Side-chain changes in a minibinder for a Brevundimonas BLUF domain-containing protein

Target, a BLUF domain-containing protein from unclassified Brevundimonas: MLYRVLLVSETVGATGRTAASVAAILGVAEYNNRRDHVGAVLLFHEGQAAQMLEGARVDLDRLIERQSRDGRHSGLRVVDDRPISHRRVTEPMRLNRLSADAAAERLAGRRLDELSAPELESLLCCDELRASRAA

Starting binder, 79 residues: SYIEELLAEARAMSPKKKKRLFNEVRKFVKKNKLISEKDLKSSESVADIVKYAKKNPAALFKVLYFVGKKIEELALEPD

In silico complex, binder last:
Amino acid sequence: MLYRVLLVSETVGATGRTAASVAAILGVAEYNNRRDHVGAVLLFHEGQAAQMLEGARVDLDRLIERQSRDGRHSGLRVVDDRPISHRRVTEPMRLNRLSADAAAERLAGRRLDELSAPELESLLCCDELRASRAA
Amino acid sequence: SYIEELLAEARAMSPKKKKRLFNEVRKFVKKNKLISEKDLKSSESVADIVKYAKKNPAALFKVLYFVGKKIEELALEPD
Repeated sequence: MLYRVLLVSETVGATGRTAASVAAILGVAEYNNRRDHVGAVLLFHEGQAAQMLEGARVDLDRLIERQSRDGRHSGLRVVDDRPISHRRVTEPMRLNRLSADAAAERLAGRRLDELSAPELESLLCCDELRASRAA
Repeated sequence: SYIEELLAEARAMSPKKKKRLFNEVRKFVKKNKLISEKDLKSSESVADIVKYAKKNPAALFKVLYFVGKKIEELALEPD
């Protein structure tokens, strides 16, 4: 049985603010998630990180436990955790990004942790926000 | 794209750090055989290495990972 989990956390230091920090995170996540058949989307915005994870219960629980101990962020919170019948994200790790215009439209001054679960899922599932493809 | 931003961060480093970054990345790529020896010999910058690594997505992610980590390490050192 597959599950979808939505997470939000506070980033520490330069995490998510520099391309170097993002590259380091994506590389580890891509490797681990490919191995564990986890689909994932990551989004950083103004000192916060949001994630959507899809996979088997055991693999997701192990991943979340590992992330709860990662010093690059704090305050990891499960926004939603539910069973699913089909995947919406197949990449081991996808990066989404909000432009200033998209952030104004979709967030209207709110922080990522102020969004409802459906709103957060919408951001993370939005293909138009994808930034991880090679330029 | 974040790759272009990463390469811009690499280019913005001091001349000493850029040279060290390239040497470290070249060693890592050679040790792990992430691009062909021919392509590696033709590479004169981190951007060249990334360009060749795009031929193999798994190799690309490993190169990007190491570049990102090394930039963060070098940023902590005095010039």

The site centred on a target helix running from A19 to R34, whose alanines and G27 offered little side-chain bulk. Target T18 preceded it, while L95, R97 and the C-terminal tail lay alongside. The binder met this surface with helices 1 and 5. All structures and binding effects were model predictions, and experiments might show otherwise. Each round changed the incumbent, the best binder so far, and was judged against it.

1. The changes were I to V at position 71 and E to F at position 72, in helix 5. Both old residues contacted target A20, and E72 also met target S21. Predicted binding was much weaker, and no reliable bound arrangement emerged. A shorter side chain beside a new aromatic ring may have spoiled the fit around target A20.

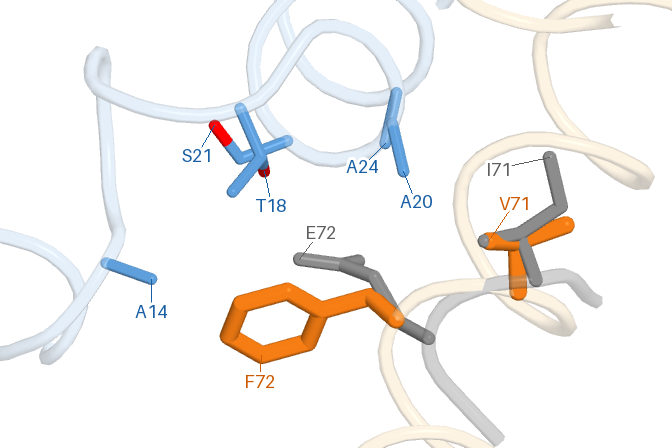
I to V at position 71 and E to F at position 72, with old side chains gray, new ones orange and target residues, including A20 and S21, blue. In every panel, a dashed line is a polar contact in that particular model; the description keeps to bonds found in a majority of the models.

2. This round changed E to V at position 9 and F to Y at position 61. In helix 1, E9 lay against target T18 and A19 and hydrogen-bonded to the backbone of A19 and A20; in helix 5, F61 covered target G27 and E30. The pair greatly weakened predicted binding and left the binder's placement uncertain. Valine's side chain cannot form hydrogen bonds, a plausible cause, though the tyrosine may have contributed.

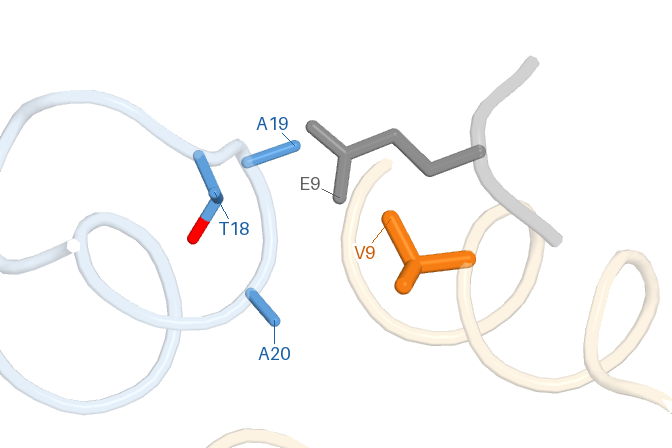
E to V at position 9, with target T18, A19 and A20.

3. Helix 1 received E to K at position 5 and L to I at position 6. E5 had formed a salt bridge with target R97, and L6 had rested on target A19, A20 and A23. Binding was predicted to be far weaker, with no dependable contacts to inspect. Lysine probably turned attraction to target R97 into repulsion, and beta-branched isoleucine generally suits helices less well than leucine.

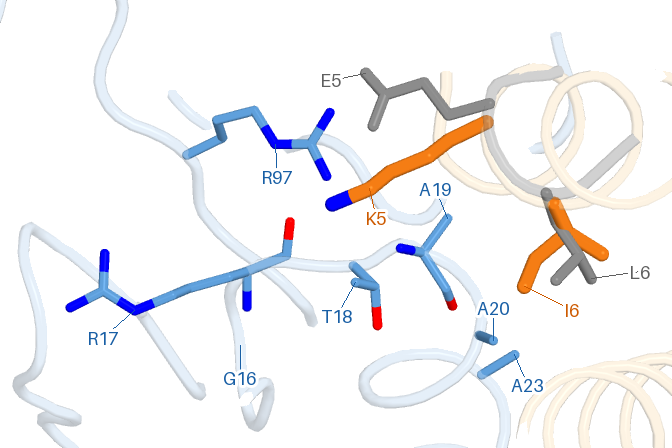
E to K at position 5 and L to I at position 6, near target A19, A23 and R97.

4. Next came Y to S at position 2 and E to Q at position 9, both in helix 1. Y2 had contacted target A23, L26, L95 and S132, while E9 bonded to the target backbone. Modelled binding became much weaker, and the complex was poorly defined. Serine likely left a hydrophobic patch uncovered, and glutamine lacks the charge that suits the N-terminal end of a helix.

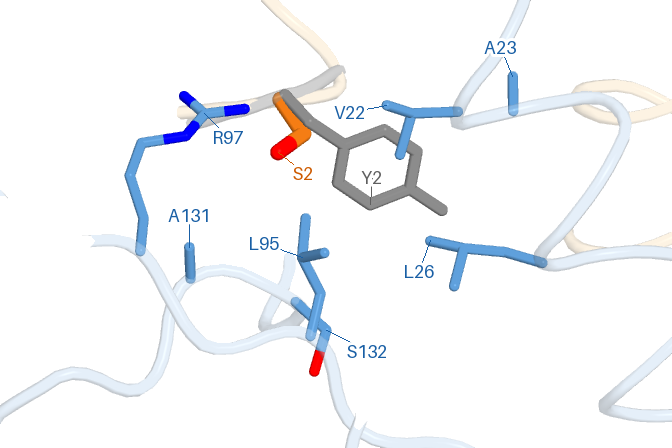
Y to S at position 2, with target A23, L26, L95 and S132.

5. In helix 5, F to Y at position 61 accompanied G to L at position 68. F61 had lain over target G27 and E30, and G68 had only grazed target A20 and A23. The result was far weaker predicted binding, without a trustworthy placement. Leucine may have crowded the facing helices, or the tyrosine hydroxyl may have been costly to bury.

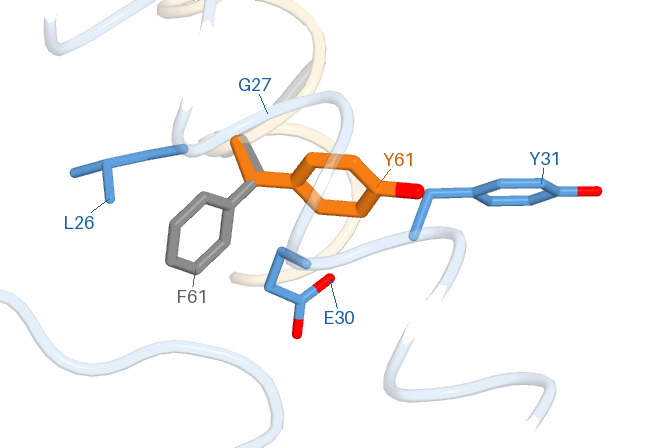
F to Y at position 61, with target L26, G27, E30 and Y31.

6. The variant carried E to W at position 4, L to F at position 6 and L to W at position 64. E4 had no lasting target contact, L6 sat on target A19, A20 and A23, and binder L64 brushed A23 from helix 5. Predicted binding was much weaker. No clear complex formed in the model, possibly because large rings at positions 6 and 64 held the helices apart.

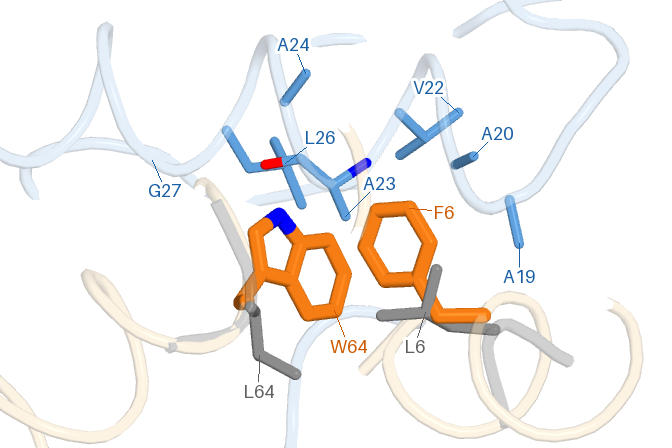
L to F at position 6 and L to W at position 64, around target A19, A20 and A23.

7. Y to R at position 2 was combined with E to K at position 5, replacing the ring on target L26 and L95 and the partner of target R97. The model predicted far weaker binding and could not place the binder reliably. Two positive side chains probably suited neither the hydrophobic patch nor the neighbouring target arginine.

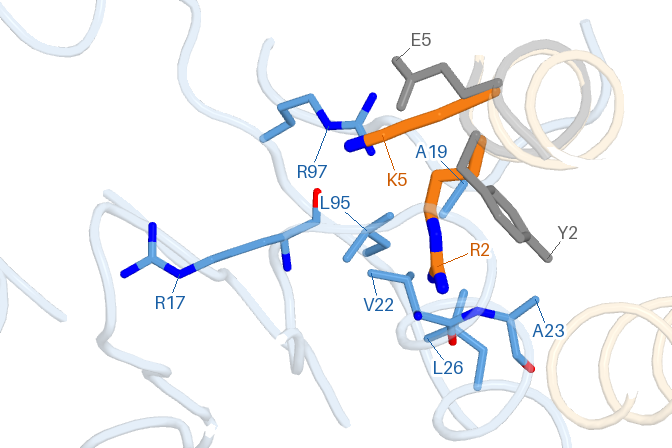
Y to R at position 2 and E to K at position 5, near target L26, L95 and R97.

8. This round made E to Y at position 5, Y to N at position 65 and K to I at position 69. E5 had paired with target R97; in helix 5, Y65 covered target A24, G27 and V28, and binder K69 just reached A24. Computed binding weakened sharply, leaving the geometry unresolved. Loss of the salt bridge was one possible cause, inseparable from the helix 5 changes.

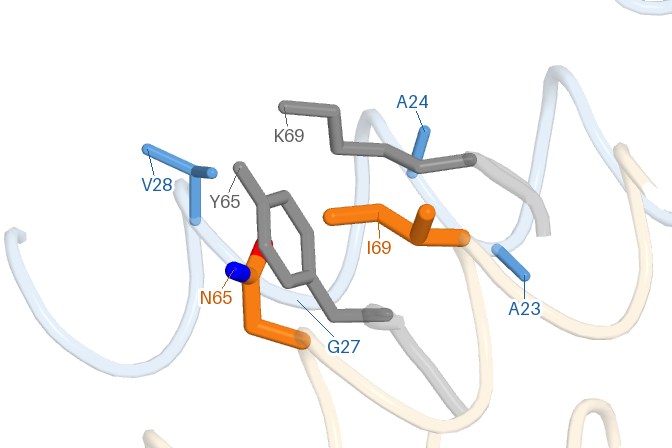
Y to N at position 65 and K to I at position 69, with target A24, G27 and V28.

9. The changes were E to K at position 4, which had no persistent target contact, and K to R at position 69, which skimmed target A24. Predicted binding was essentially unchanged, and the starting design remained the incumbent. K4 found no regular partner, and R69 kept both the charge and the marginal contact, consistent with peripheral roles for these positions.

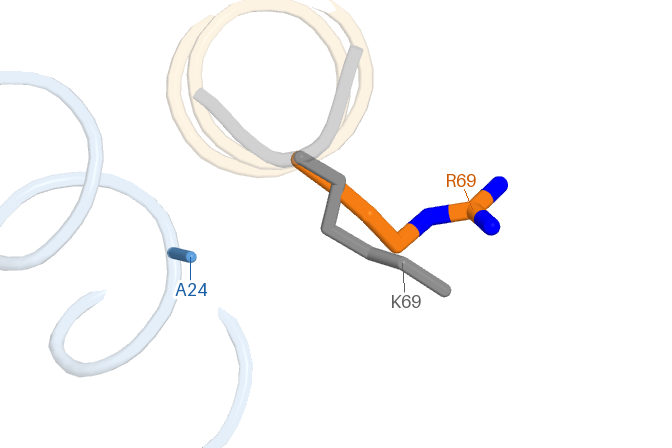
K to R at position 69, beside target A24.

10. L to F at position 6, F to Q at position 61 and E to F at position 72 came together. On the target, the old residues had respectively met A19, A20 and A23; G27 and E30; and A20 and S21. Much weaker predicted binding followed, with no credible arrangement. The new rings may have fitted poorly, while polar glutamine offered no flat face for the target helix.

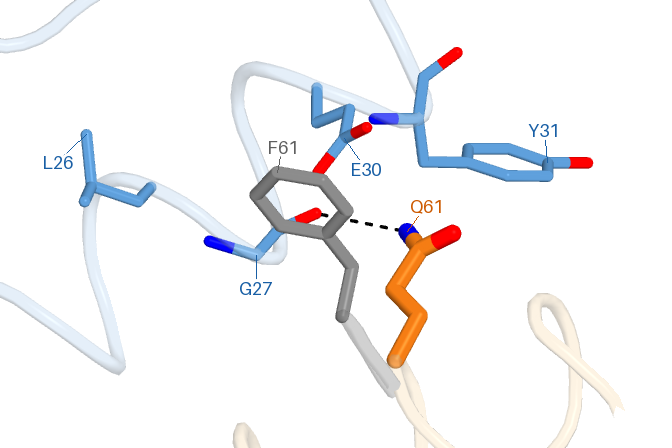
F to Q at position 61, with target L26, G27, E30 and Y31.

11. Y to F at position 2 was paired with A to E at position 47. Y2 had contacted target A23, L26, L95 and S132, whereas binder A47, in helix 4, had no regular contact. Predicted binding was much stronger, and this variant became the incumbent. F2 kept target A23, L26 and L95, lost S132 and added A19 and V22; binder E47 stayed outside the interface. Removing the hydroxyl probably let the ring settle into the nonpolar patch, although neither change was tested alone.

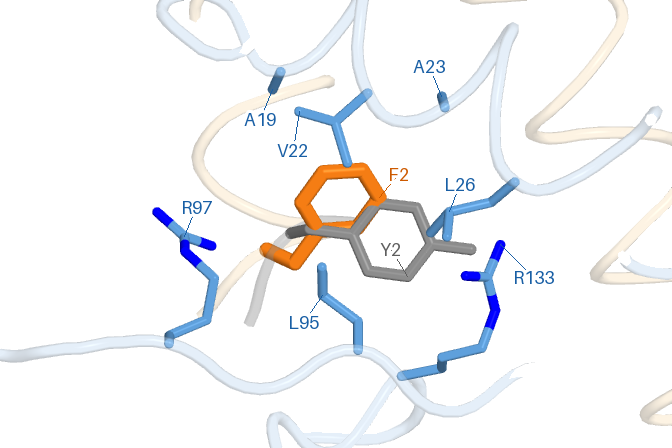
Y to F at position 2, among target A19, V22, A23, L26 and L95.

12. Helix 5 received P to E at position 57 and I to M at position 71. P57 had lacked a consistent partner, and I71 had rested on target A20. Binding was predicted to be stronger, so both changes were carried forward. E57 lightly touched target R34, R133 and A134, binder M71 kept the A20 contact, and binder F61 gained contact with target G27 relative to the previous incumbent. An acid near two arginines may have helped, as may methionine's flexibility.

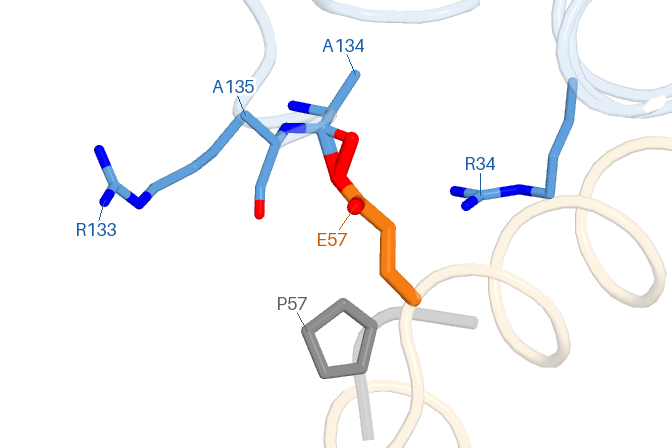
P to E at position 57, with target R34, R133, A134 and A135.

13. The round changed E to Y at position 5 and E to W at position 57. E5 had bridged to target R97, and E57 had grazed target R34, R133 and A134. Modelled binding was far weaker, and the new contacts could not be established. Both changes removed a negative charge near target arginines, which aromatic rings apparently could not make up for.

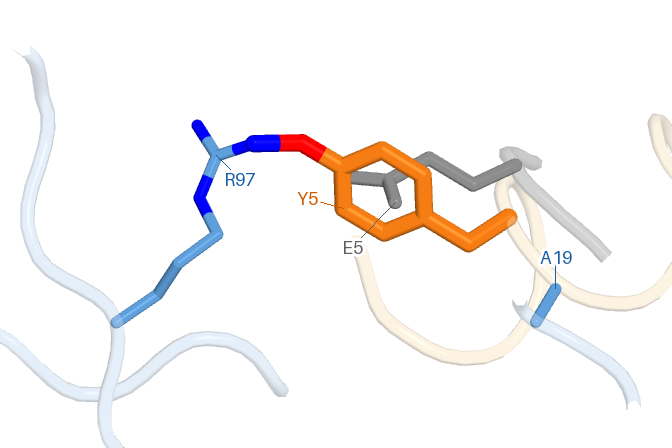
E to Y at position 5, with target A19 and R97.

14. In helix 1, the changes were L to A at position 6 and E to I at position 9. L6 had contacted target A19 and A23, and E9 had bonded to the backbone of target A19 and A20. Together they made predicted binding much weaker, with no well-defined complex. Alanine likely gave up hydrophobic contact, and isoleucine could not replace the hydrogen bonds.

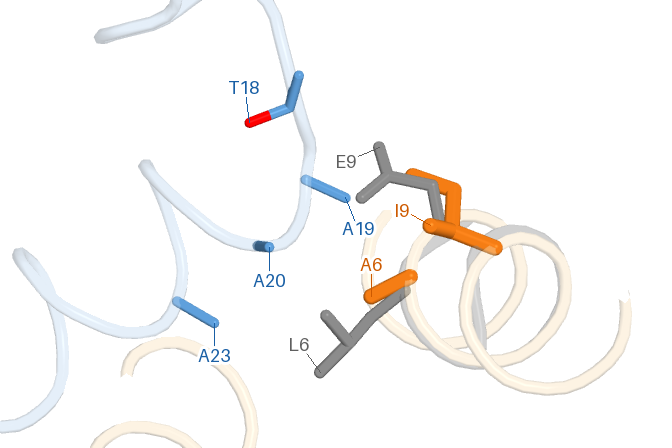
L to A at position 6 and E to I at position 9, with target T18, A19, A20 and A23.

15. L to V at position 64 came with E to R at position 72. L64 had brushed target A23 and A24, and E72 had lain against target A20 and S21. The prediction was for far weaker binding. V64 retained only a faint contact with target A23. Binder R72 still met target A20 and S21 but lay close to the target's own R72, suggesting charge repulsion, though valine's low helix propensity may also have mattered.

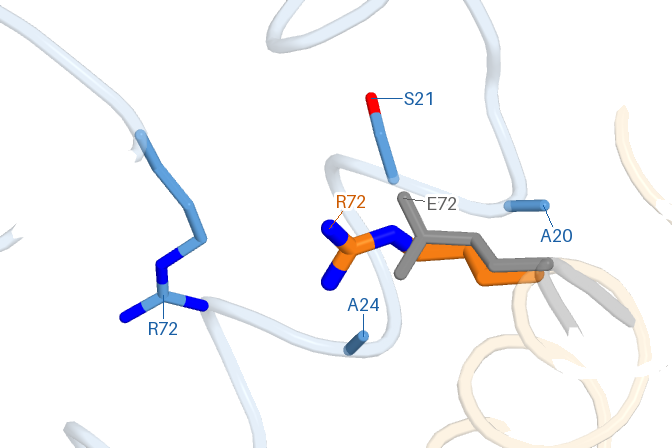
E to R at position 72, with target A20, S21, A24 and R72.

16. This variant had E to F at position 5 and E to P at position 57, replacing the partner of target R97 and the acid near target R34 and R133. Predicted binding weakened greatly. F5 lay against target R97 without a salt bridge, and P57 made no sustained target contact. Contact alone seemed a poor substitute for complementary charge, although the two effects could not be separated.

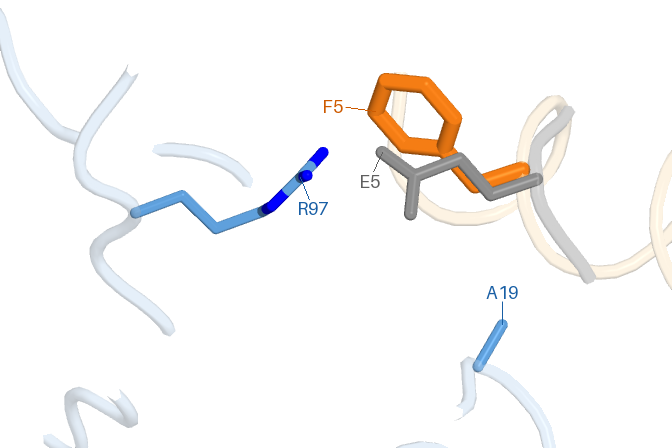
E to F at position 5, with target A19 and R97.

17. The changes were K to L at position 54, E to D at position 57 and Y to G at position 65. K54, in helix 4, had no regular partner; E57 had skimmed target R34, R133 and A134; and Y65 had covered target A24, G27 and V28. Predicted binding was stronger, making this the incumbent. D57 formed a salt bridge with target R133, which binder L60 now contacted and L54 grazed. G65 only brushed target A23, A24 and G27, while binder F61 exchanged target G27 for M93. The hold on target R133 may explain the gain, or removing the ring may have let helix 5 settle differently.

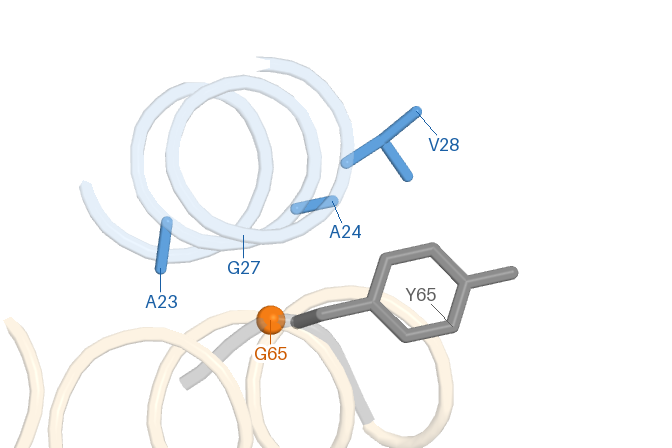
Y to G at position 65, with target A23, A24, G27 and V28.

18. Helix 5 received G to L at position 65 and G to D at position 68. Both glycines had lightly touched target A23 and A24, the first also reaching G27 and the second A20. Binding was predicted to be much weaker, and the binder had no reliable placement. Added bulk probably obstructed the close approach of the helices, and aspartate would have faced alanines unable to offset its charge.

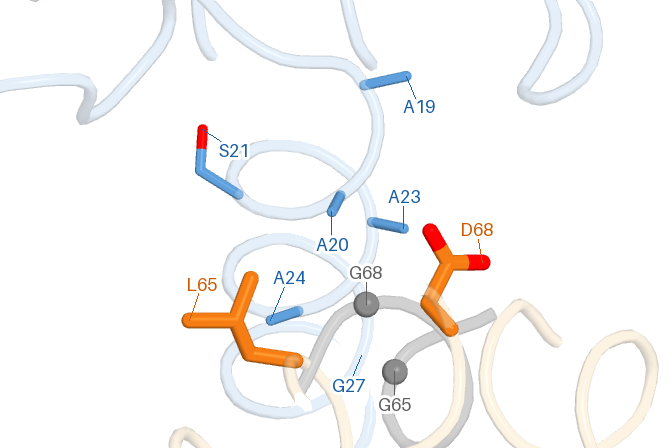
G to L at position 65 and G to D at position 68, facing target A20, A23, A24 and G27.

The best design came from round 17 and had much stronger predicted binding than the start, with a confidently modelled interface. It carried F2 and E47 from round 11, M71 from round 12, and L54, D57 and G65 from round 17.

Final binder: SFIEELLAEARAMSPKKKKRLFNEVRKFVKKNKLISEKDLKSSESVEDIVKYALKNDAALFKVLGFVGKKMEELALEPD

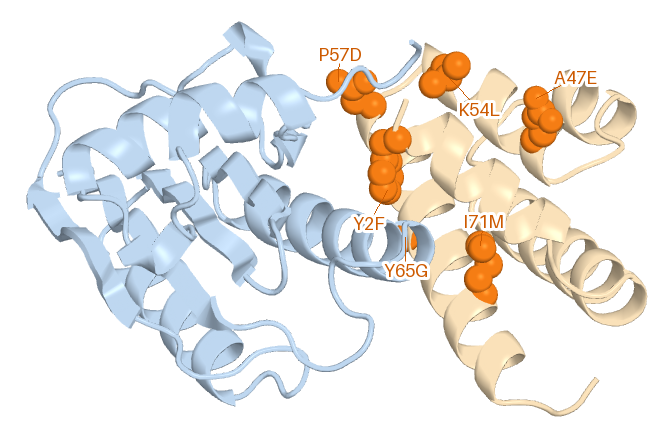
The final complex, with the target pale blue, the binder pale orange and side chains that differ from the start as orange spheres.

Because every round combined changes, the preferences at single positions remained inferences. On binder helix 1, the predictions favored phenylalanine at position 2 for the nonpolar patch around target V22, L26 and L95, and leucine at position 6 against the target alanines. They also favored glutamate at position 5 for target R97 and at position 9 for the backbone of target A19 and A20.

On helix 5, they favored an acid at position 57, with aspartate and binder L60 engaging target R133, and phenylalanine at position 61 against target L26, E30 and M93. Methionine at position 71 and glutamate at position 72 suited the region of target A20 and S21, while glycines at positions 65 and 68 left room for the target helix. The predictions argued against removing or reversing the interface acids, placing serine or arginine at position 2, adding polarity at position 61, reshaping L6 or L64, and filling position 68 with a larger side chain.